# Editing an antibody Fv against a BolA family regulator

The binder covers a surface formed by the target's N terminus and the helix that follows it, a pair of strands joined by a turn, and the end of a later helix with its adjoining loop. The target is a BolA family transcriptional regulator from Cellvibrionales, possibly a single domain of it. All structures and outcomes here are computational predictions, and none has been tested by experiment.

Target: MMIEDVVASALRTALPDAEITVSLEGSHCSVTVVCDSFSGMRPVARQQKVYAPLMELISSGQLHAVNIDARTP

Starting binder: VH: QVQLVQSGAEVKKPGSSVKVSCKASGGTSSIIIISWVRQAPGQGLEWMGGIIINYGTTNYAQKFQGRVTITADESTSTAYMELSSLRSEDTAVYYCARFDLIKSAFEFWGQGTLVTVSS VL: DIVMTQSPDSLAVSLGERATINCKSSQSLSYELYKRNALAWYQQKPGQPPKLLIYWASNRASGVPDRFSGSGSGTDFTLTISSLQAEDVAVYYCQQNYQIPWTFGQGTKVEIK

Structure prediction before any mutation:
Amino acid sequence: MMIEDVVASALRTALPDAEITVSLEGSHCSVTVVCDSFSGMRPVARQQKVYAPLMELISSGQLHAVNIDARTP
Amino acid sequence: QVQLVQSGAEVKKPGSSVKVSCKASGGTSSIIIISWVRQAPGQGLEWMGGIIINYGTTNYAQKFQGRVTITADESTSTAYMELSSLRSEDTAVYYCARFDLIKSAFEFWGQGTLVTVSS
Amino acid sequence: DIVMTQSPDSLAVSLGERATINCKSSQSLSYELYKRNALAWYQQKPGQPPKLLIYWASNRASGVPDRFSGSGSGTDFTLTISSLQAEDVAVYYCQQNYQIPWTFGQGTKVEIK
């Protein structure tokens, strides 16, 4: 699905050192981001950092629902 | 208001390469997704591959993997398709088309570029 | 690859009569996330690029007359032209956007009887 490629591309541009997996599961787009720079960040801050590059897609309605799993290696 | 303008027709010899350009302008979406679709004379439509101009992300049909290279210049909103090792069966009109994420369809098409491969 | 098969290959219809074109996919195009089918219809006249008519199986694109309608789900889809006009003489293509490579049907030529 093209939306998966767009989401992955946006995240890789914003978080170039991250390992990113995007999948469509049920009614949600699921995103897993593994990034060393999340060390020392609170869970809410990790979520916001992953969510920020997707905001335009969400506000325009191109991306409806997102599950975010943001972790360290 | 969206326009896709392609480079002009080309006549090529077998074994050579061709590079076709597609300049995108207009529209309200900041994400520009361009595909290349070809049509041999009297035949149907065949998707070759595409690019997300903003990110340089490419996808190719397996049939063309290794012979087609799709690139972009984001500063000019221009996509390029290069097809190498041309054969007579590559004679076709090559279209660029802009994919709309909400509609999940090719809403806008370029005018087409005729590439003729003959000895 | 998903094979898209249209029927008939050509049809001749009298002005003002109904034209019906069928499209069958080799696997389901139903997309659970959006509860929609990843199927589009295009019209192509000689010497012109394709023009989008229908997206998500049943939604008319901007500027497309009401006489064009799409229906179907899963693997079986239909394009209907309720009252054929002279300007509707063209080749019609269905296309799946479900998985790469994106594929088109072989086309259906519509002519005036």

Numbering is sequential along each chain and follows no antibody scheme. Binder residues are marked HC (heavy chain) or LC (light chain), and unmarked residues belong to the target. Each mutant is made from, and compared with, the best design so far.

## HC p.Tyr55Ser

With HC p.Tyr55Ser, the modelled interface deteriorates sharply. In the starting design, HC Tyr55 of CDR-H2 lies against Ser9, Ala10 and Thr13 on the first helix. The mutant cannot be placed reliably on the target, so its contacts are unknown. Serine keeps a hydroxyl but lacks the ring, which suggests that broad coverage of the helix is what matters. The starting design is retained.

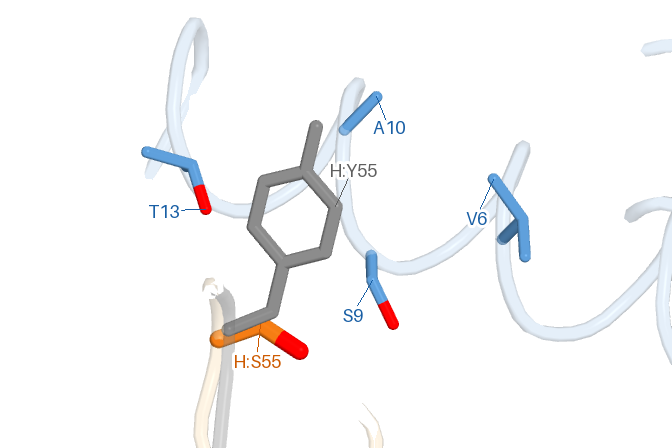
HC p.Tyr55Ser laid onto the earlier pose near Val6, Ser9, Ala10 and Thr13, with the old side chain gray, the new one orange and target residues blue. In every panel, a dashed line is a polar contact in that particular model; some don't hold up in repeat predictions, and the text doesn't count them.

## HC p.Leu101Gly

HC p.Leu101Gly is strongly disfavored by the calculation. HC Leu101 in CDR-H3 sits among Met2, Ile3, Val6 and Gln62, a largely nonpolar patch well suited to leucine. Glycine removes that side chain and makes the loop more flexible, and either effect could explain why no dependable pose emerges. The leucine stays.

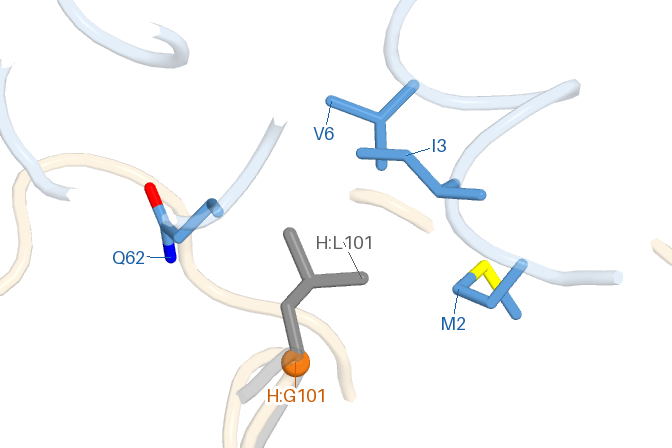
HC p.Leu101Gly laid onto the earlier pose, with Met2, Ile3, Val6 and Gln62.

## LC p.Leu33Tyr

LC p.Leu33Tyr gives a predicted gain. LC Leu33 in CDR-L1 rests on Leu24, Ser27 and His28. Tyrosine preserves this packing, extends it to Cys29 and His64, and hydrogen-bonds to both the side chain and backbone of His64. Its own backbone also pairs with that of Gly26. A longer, flat side chain with a polar tip appears to suit this mixed surface, and the mutant becomes the best design so far.

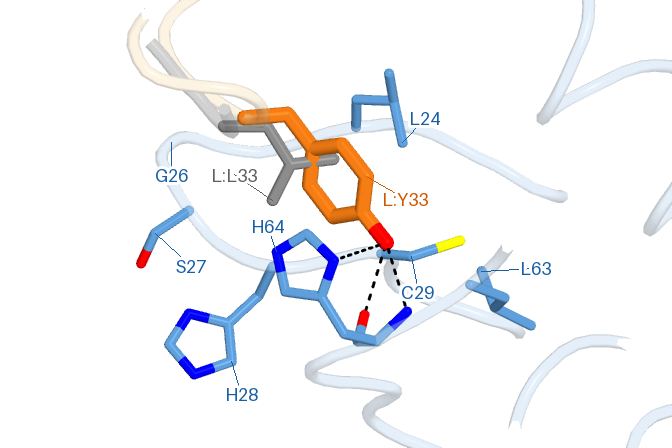
LC p.Leu33Tyr with Leu24, Gly26, Ser27, His28, Cys29, Leu63 and His64.

## HC p.Ile31Ala / LC p.Tyr31Glu / LC p.Tyr98His

The combination HC p.Ile31Ala / LC p.Tyr31Glu / LC p.Tyr98His leaves the ranking essentially unchanged. HC Ile31 in CDR-H1 grazes Val6 and Leu57, and alanine keeps only the light touch on Val6. LC Glu31 in CDR-L1 lies against Met1 as the tyrosine does, while LC His98 in CDR-L3 remains marginal to Met1. Elsewhere, HC Ser30 gains packing against Glu56. These positions seem tolerant, although opposing effects could cancel. None of the edits is kept.

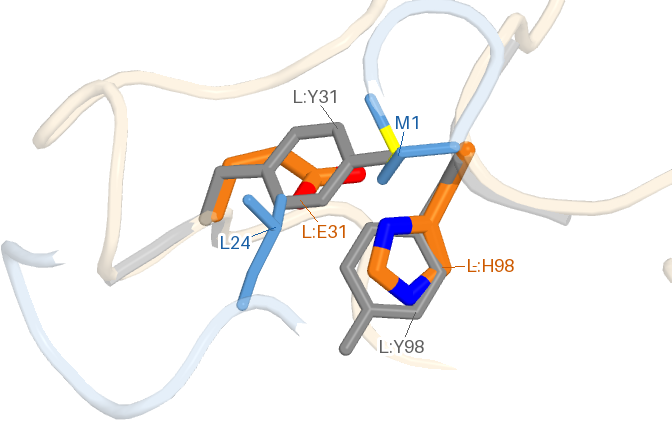
LC p.Tyr31Glu / LC p.Tyr98His with Met1 and Leu24.

## HC p.Ser29Glu / HC p.Ser30Gly / LC p.Tyr34Pro

A large predicted loss follows HC p.Ser29Glu / HC p.Ser30Gly / LC p.Tyr34Pro. In CDR-H1, HC Ser29 hydrogen-bonds to Gln62 and HC Ser30 to Glu56, whereas neither replacement holds a steady contact. LC Tyr34 brushes Ile3, and the proline brushes Ser27 instead.

The pose shifts. LC Glu32 leaves Gly26, and LC Tyr33 loses Leu24 and moves its backbone hydrogen bond from Gly26 to Ser27. Lost polar contacts and a proline-constrained CDR-L1 are both plausible causes, but cannot be separated. The mutant is discarded.

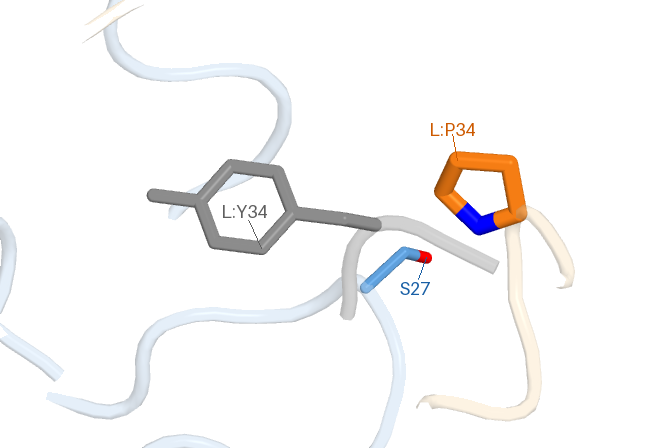
LC p.Tyr34Pro near Ser27, with the old binder laid onto the new pose.

## LC p.Tyr31Lys

The modelled interface improves with LC p.Tyr31Lys. LC Tyr31 lies against Met1, whereas the lysine only skims Met2. The larger change is on the heavy chain: HC Ile33 and HC Ile52 exchange Met2 for Met1, and HC Asn59 gains Met1 while losing its hydrogen bond to Asp5.

The gain may therefore come from Met1 settling against the heavy chain, rather than from any contact of the lysine. Removing the ring may not be enough, since the earlier glutamate stays on Met1. This mutant becomes the best design so far.

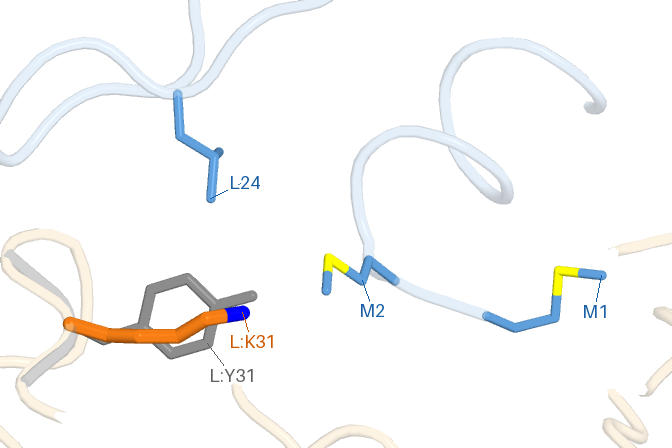
LC p.Tyr31Lys with Met1, Met2 and Leu24.

## LC p.Ile100Glu

LC p.Ile100Glu ranks about level with the best design so far. LC Ile100 in CDR-L3 makes only glancing contact with Met2. Glutamate hydrogen-bonds to the backbone of Met1 but also brings a negative charge close to Asp5. The bond and the repulsion may offset each other, and the edit is not adopted here.

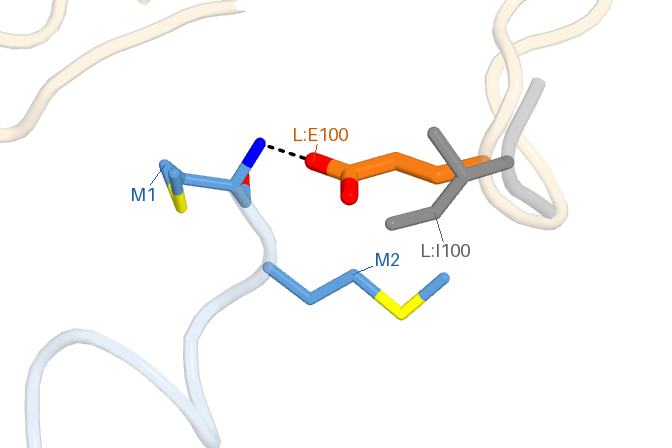
LC p.Ile100Glu with Met1 and Met2.

## HC p.Ile33Thr / HC p.Ile52Thr / LC p.Tyr33Asp

The mutant HC p.Ile33Thr / HC p.Ile52Thr / LC p.Tyr33Asp ranks lower. Beforehand, HC Ile33 covers Met1, HC Ile52 covers Met1, Asp5 and Val6, and LC Tyr33 spans the region from Leu24 to Cys29 along with His64. The mutant adopts a different pose, with HC Thr33 just reaching Thr13, HC Thr52 against Ala14 and LC Asp33 grazing Asp5. Smaller, more polar side chains probably weaken both original patches, though no single edit can be blamed. All are dropped.

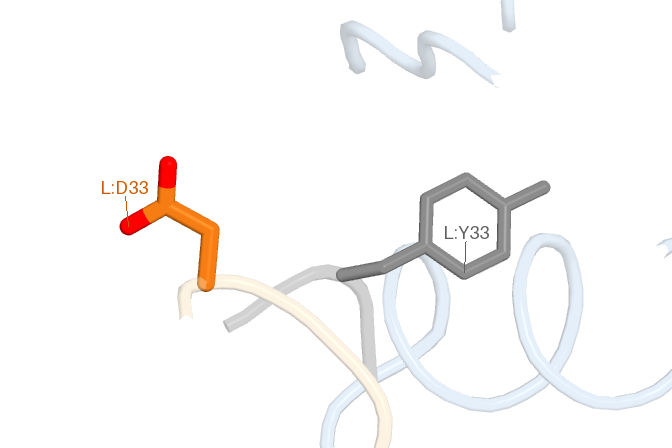
LC p.Tyr33Asp with the old binder laid onto the new pose, where no target residue is near enough to be drawn.

## HC p.Ile31Val / HC p.Asn54Gln / LC p.Ile100Glu

The calculation shows no clear preference for HC p.Ile31Val / HC p.Asn54Gln / LC p.Ile100Glu. HC Val31 packs against Val6, which the isoleucine only grazes. HC position 54 in CDR-H2 has no persistent target contact as either amide. LC Glu100 again bonds to the Met1 backbone while lying near Asp5. The added contacts bring no net benefit, and the best design so far stands.

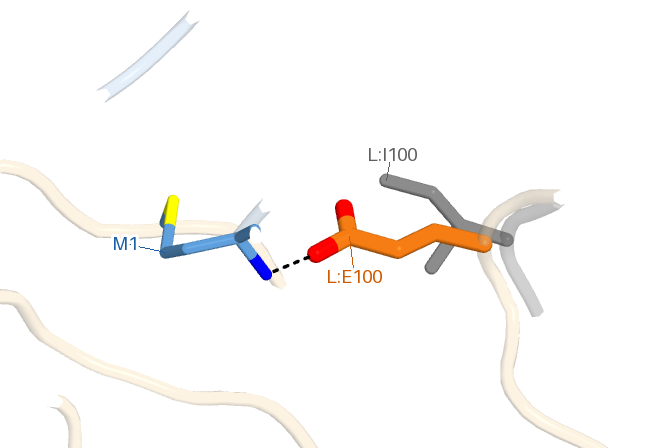
LC p.Ile100Glu with Met1.

## HC p.Ile31Met / HC p.Phe99Trp / LC p.Tyr34Arg

HC p.Ile31Met / HC p.Phe99Trp / LC p.Tyr34Arg ranks far lower. The original residues touch the target only lightly: HC Ile31 at Val6 and Leu57, HC Phe99 of CDR-H3 at Met1, and LC Tyr34 at Ile3. The mutant has no trustworthy pose, so contacts cannot explain the loss. Longer or bulkier side chains might crowd the interface or disturb the loops. The edits are rejected.

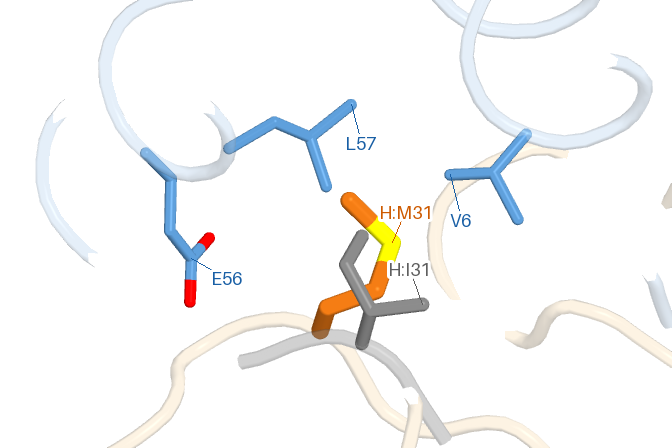
HC p.Ile31Met with Val6, Glu56 and Leu57.

## LC p.Tyr33Ser

LC p.Tyr33Ser causes a large predicted loss. Serine retains Leu24 but gives up the rest of the tyrosine's packing and its hydrogen bonds to Gly26 and His64. LC Glu32 also loses Gly26. New contacts from HC Ser29 to Gln62 and from LC Tyr34 to Leu24 do not compensate. Taken with the leucine result, this suggests that the site rewards size and reach, which a hydroxyl alone cannot supply. Tyrosine is retained.

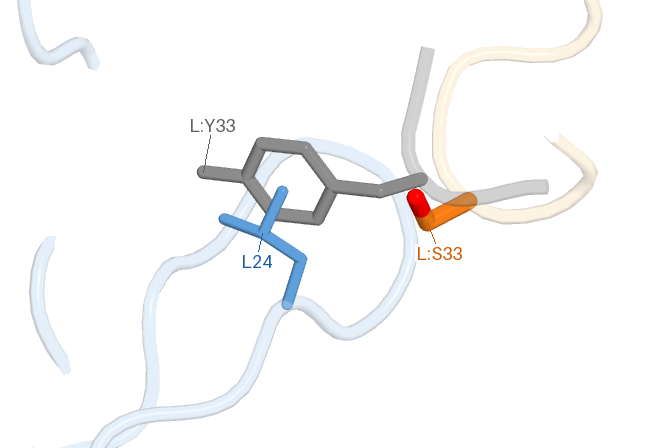
LC p.Tyr33Ser near Leu24, with the old binder laid onto the new pose.

## HC p.Ile31Val

On its own, HC p.Ile31Val makes no appreciable difference to the modelled interface. Valine replaces light contact with Val6 and Leu57 by firmer packing on Val6. Both side chains are branched and nonpolar, and they appear interchangeable here. The best design so far is unchanged.

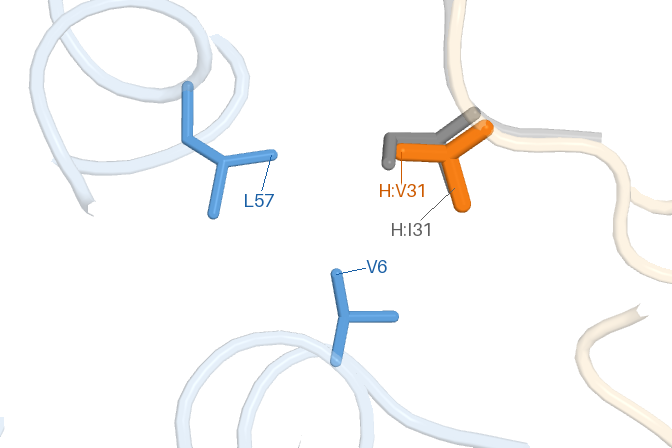
HC p.Ile31Val with Val6 and Leu57.

## HC p.Ile31Val / LC p.Ile100Glu / LC p.Trp102Leu

HC p.Ile31Val / LC p.Ile100Glu / LC p.Trp102Leu is favored by the calculation. As before, HC Val31 meets Val6, and LC Glu100 bonds to the Met1 backbone near Asp5. LC Trp102 in CDR-L3 lies against Met1, whereas the smaller leucine only brushes Met2, and HC Thr57 now gains contact with Met1.

The valine and glutamate are each neutral alone, which points toward the leucine, perhaps because it leaves Met1 more room beside CDR-H2. It is never tested alone, however, so the gain may require the combination. All three edits are carried forward.

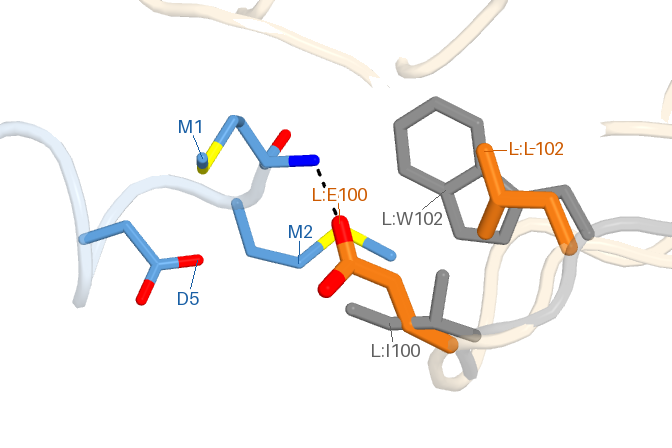
LC p.Ile100Glu / LC p.Trp102Leu with Met1, Met2 and Asp5.

## HC p.Tyr55Ile

The modelled interface deteriorates markedly with HC p.Tyr55Ile. Isoleucine keeps Ser9 but no longer reaches Ala10 or Thr13, and HC Ile52 loses Asp5. As with serine, the replacement seems too short to cover the helix, and being nonpolar does not make up for it. HC Tyr55 stays.

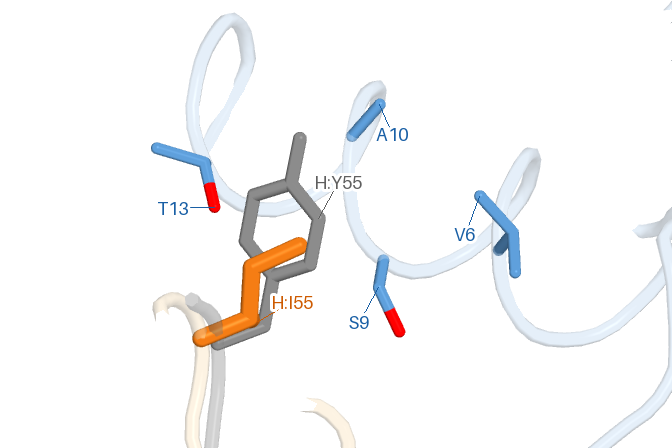
HC p.Tyr55Ile with Val6, Ser9, Ala10 and Thr13.

## HC p.Ile52Trp

HC p.Ile52Trp is heavily disfavored by the calculation. Tryptophan keeps Met1 and Val6 and trades Asp5 for Ser9. Around it, HC Ile33 loses Met1, HC Tyr55 loses Ser9, HC Thr57 gains packing on Ser9, and HC Val31 moves from Val6 to Gln62. The bulky ring probably disrupts its neighbours' fit against the helix, and the edit is not kept.

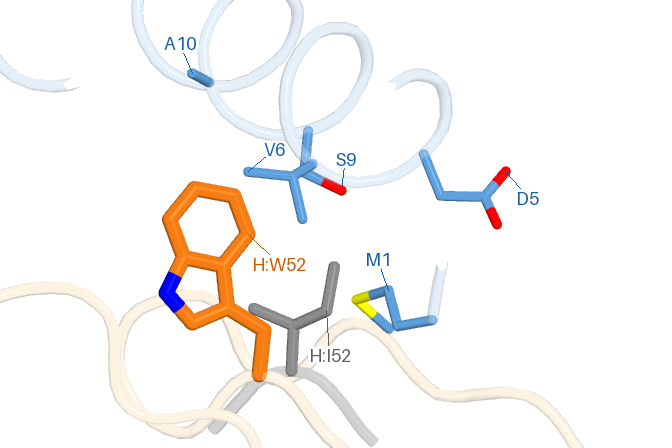
HC p.Ile52Trp with Met1, Asp5, Val6, Ser9 and Ala10.

## Final design

The best design overall carries HC p.Ile31Val / LC p.Tyr31Lys / LC p.Leu33Tyr / LC p.Ile100Glu / LC p.Trp102Leu. It ranks far above the starting design, and its interface is predicted with confidence.

Final sequence: VH: QVQLVQSGAEVKKPGSSVKVSCKASGGTSSVIIISWVRQAPGQGLEWMGGIIINYGTTNYAQKFQGRVTITADESTSTAYMELSSLRSEDTAVYYCARFDLIKSAFEFWGQGTLVTVSS VL: DIVMTQSPDSLAVSLGERATINCKSSQSLSKEYYKRNALAWYQQKPGQPPKLLIYWASNRASGVPDRFSGSGSGTDFTLTISSLQAEDVAVYYCQQNYQEPLTFGQGTKVEIK

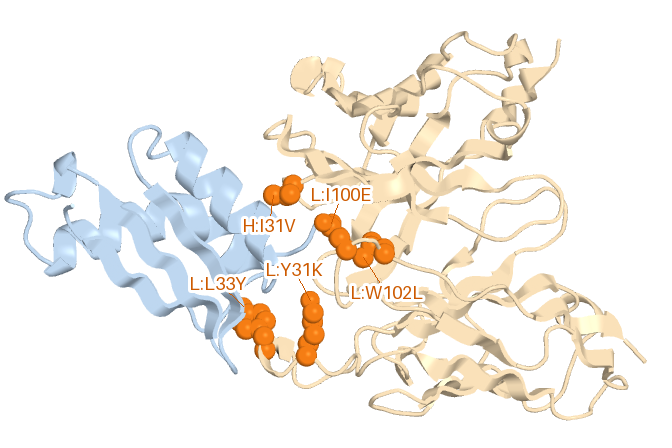
The whole final complex, with the target pale blue, the binder pale orange and side chains that differ from the start shown as orange spheres.

## What the target wants from a binder

The predictions favor tyrosine at HC 55, spanning Ser9, Ala10 and Thr13, and at LC 33, covering Leu24 and Ser27 to Cys29 while hydrogen-bonding to Gly26 and His64. They also favor medium-sized aliphatic side chains at HC 101, against Met2, Ile3, Val6 and Gln62, and at HC 52, against Met1, Asp5 and Val6.

In the higher-ranking models, Met1 rests on HC Ile33, HC Ile52, HC Thr57 and HC Asn59, with lysine at LC 31 and leucine at LC 102 replacing aromatic residues. Hydrogen bonds from HC Ser30 to Glu56 and from HC Thr57 to Ser9 persist, although their individual value is untested. HC 31 accepts isoleucine or valine, and glutamate at LC 100 is tolerated despite Asp5.

The calculation disfavors shrinking HC Tyr55, HC Leu101 or LC Tyr33, and enlarging HC Ile52 to tryptophan. Replacing LC Tyr34 or the CDR-H1 serines also calls for caution, though that evidence comes only from combined edits.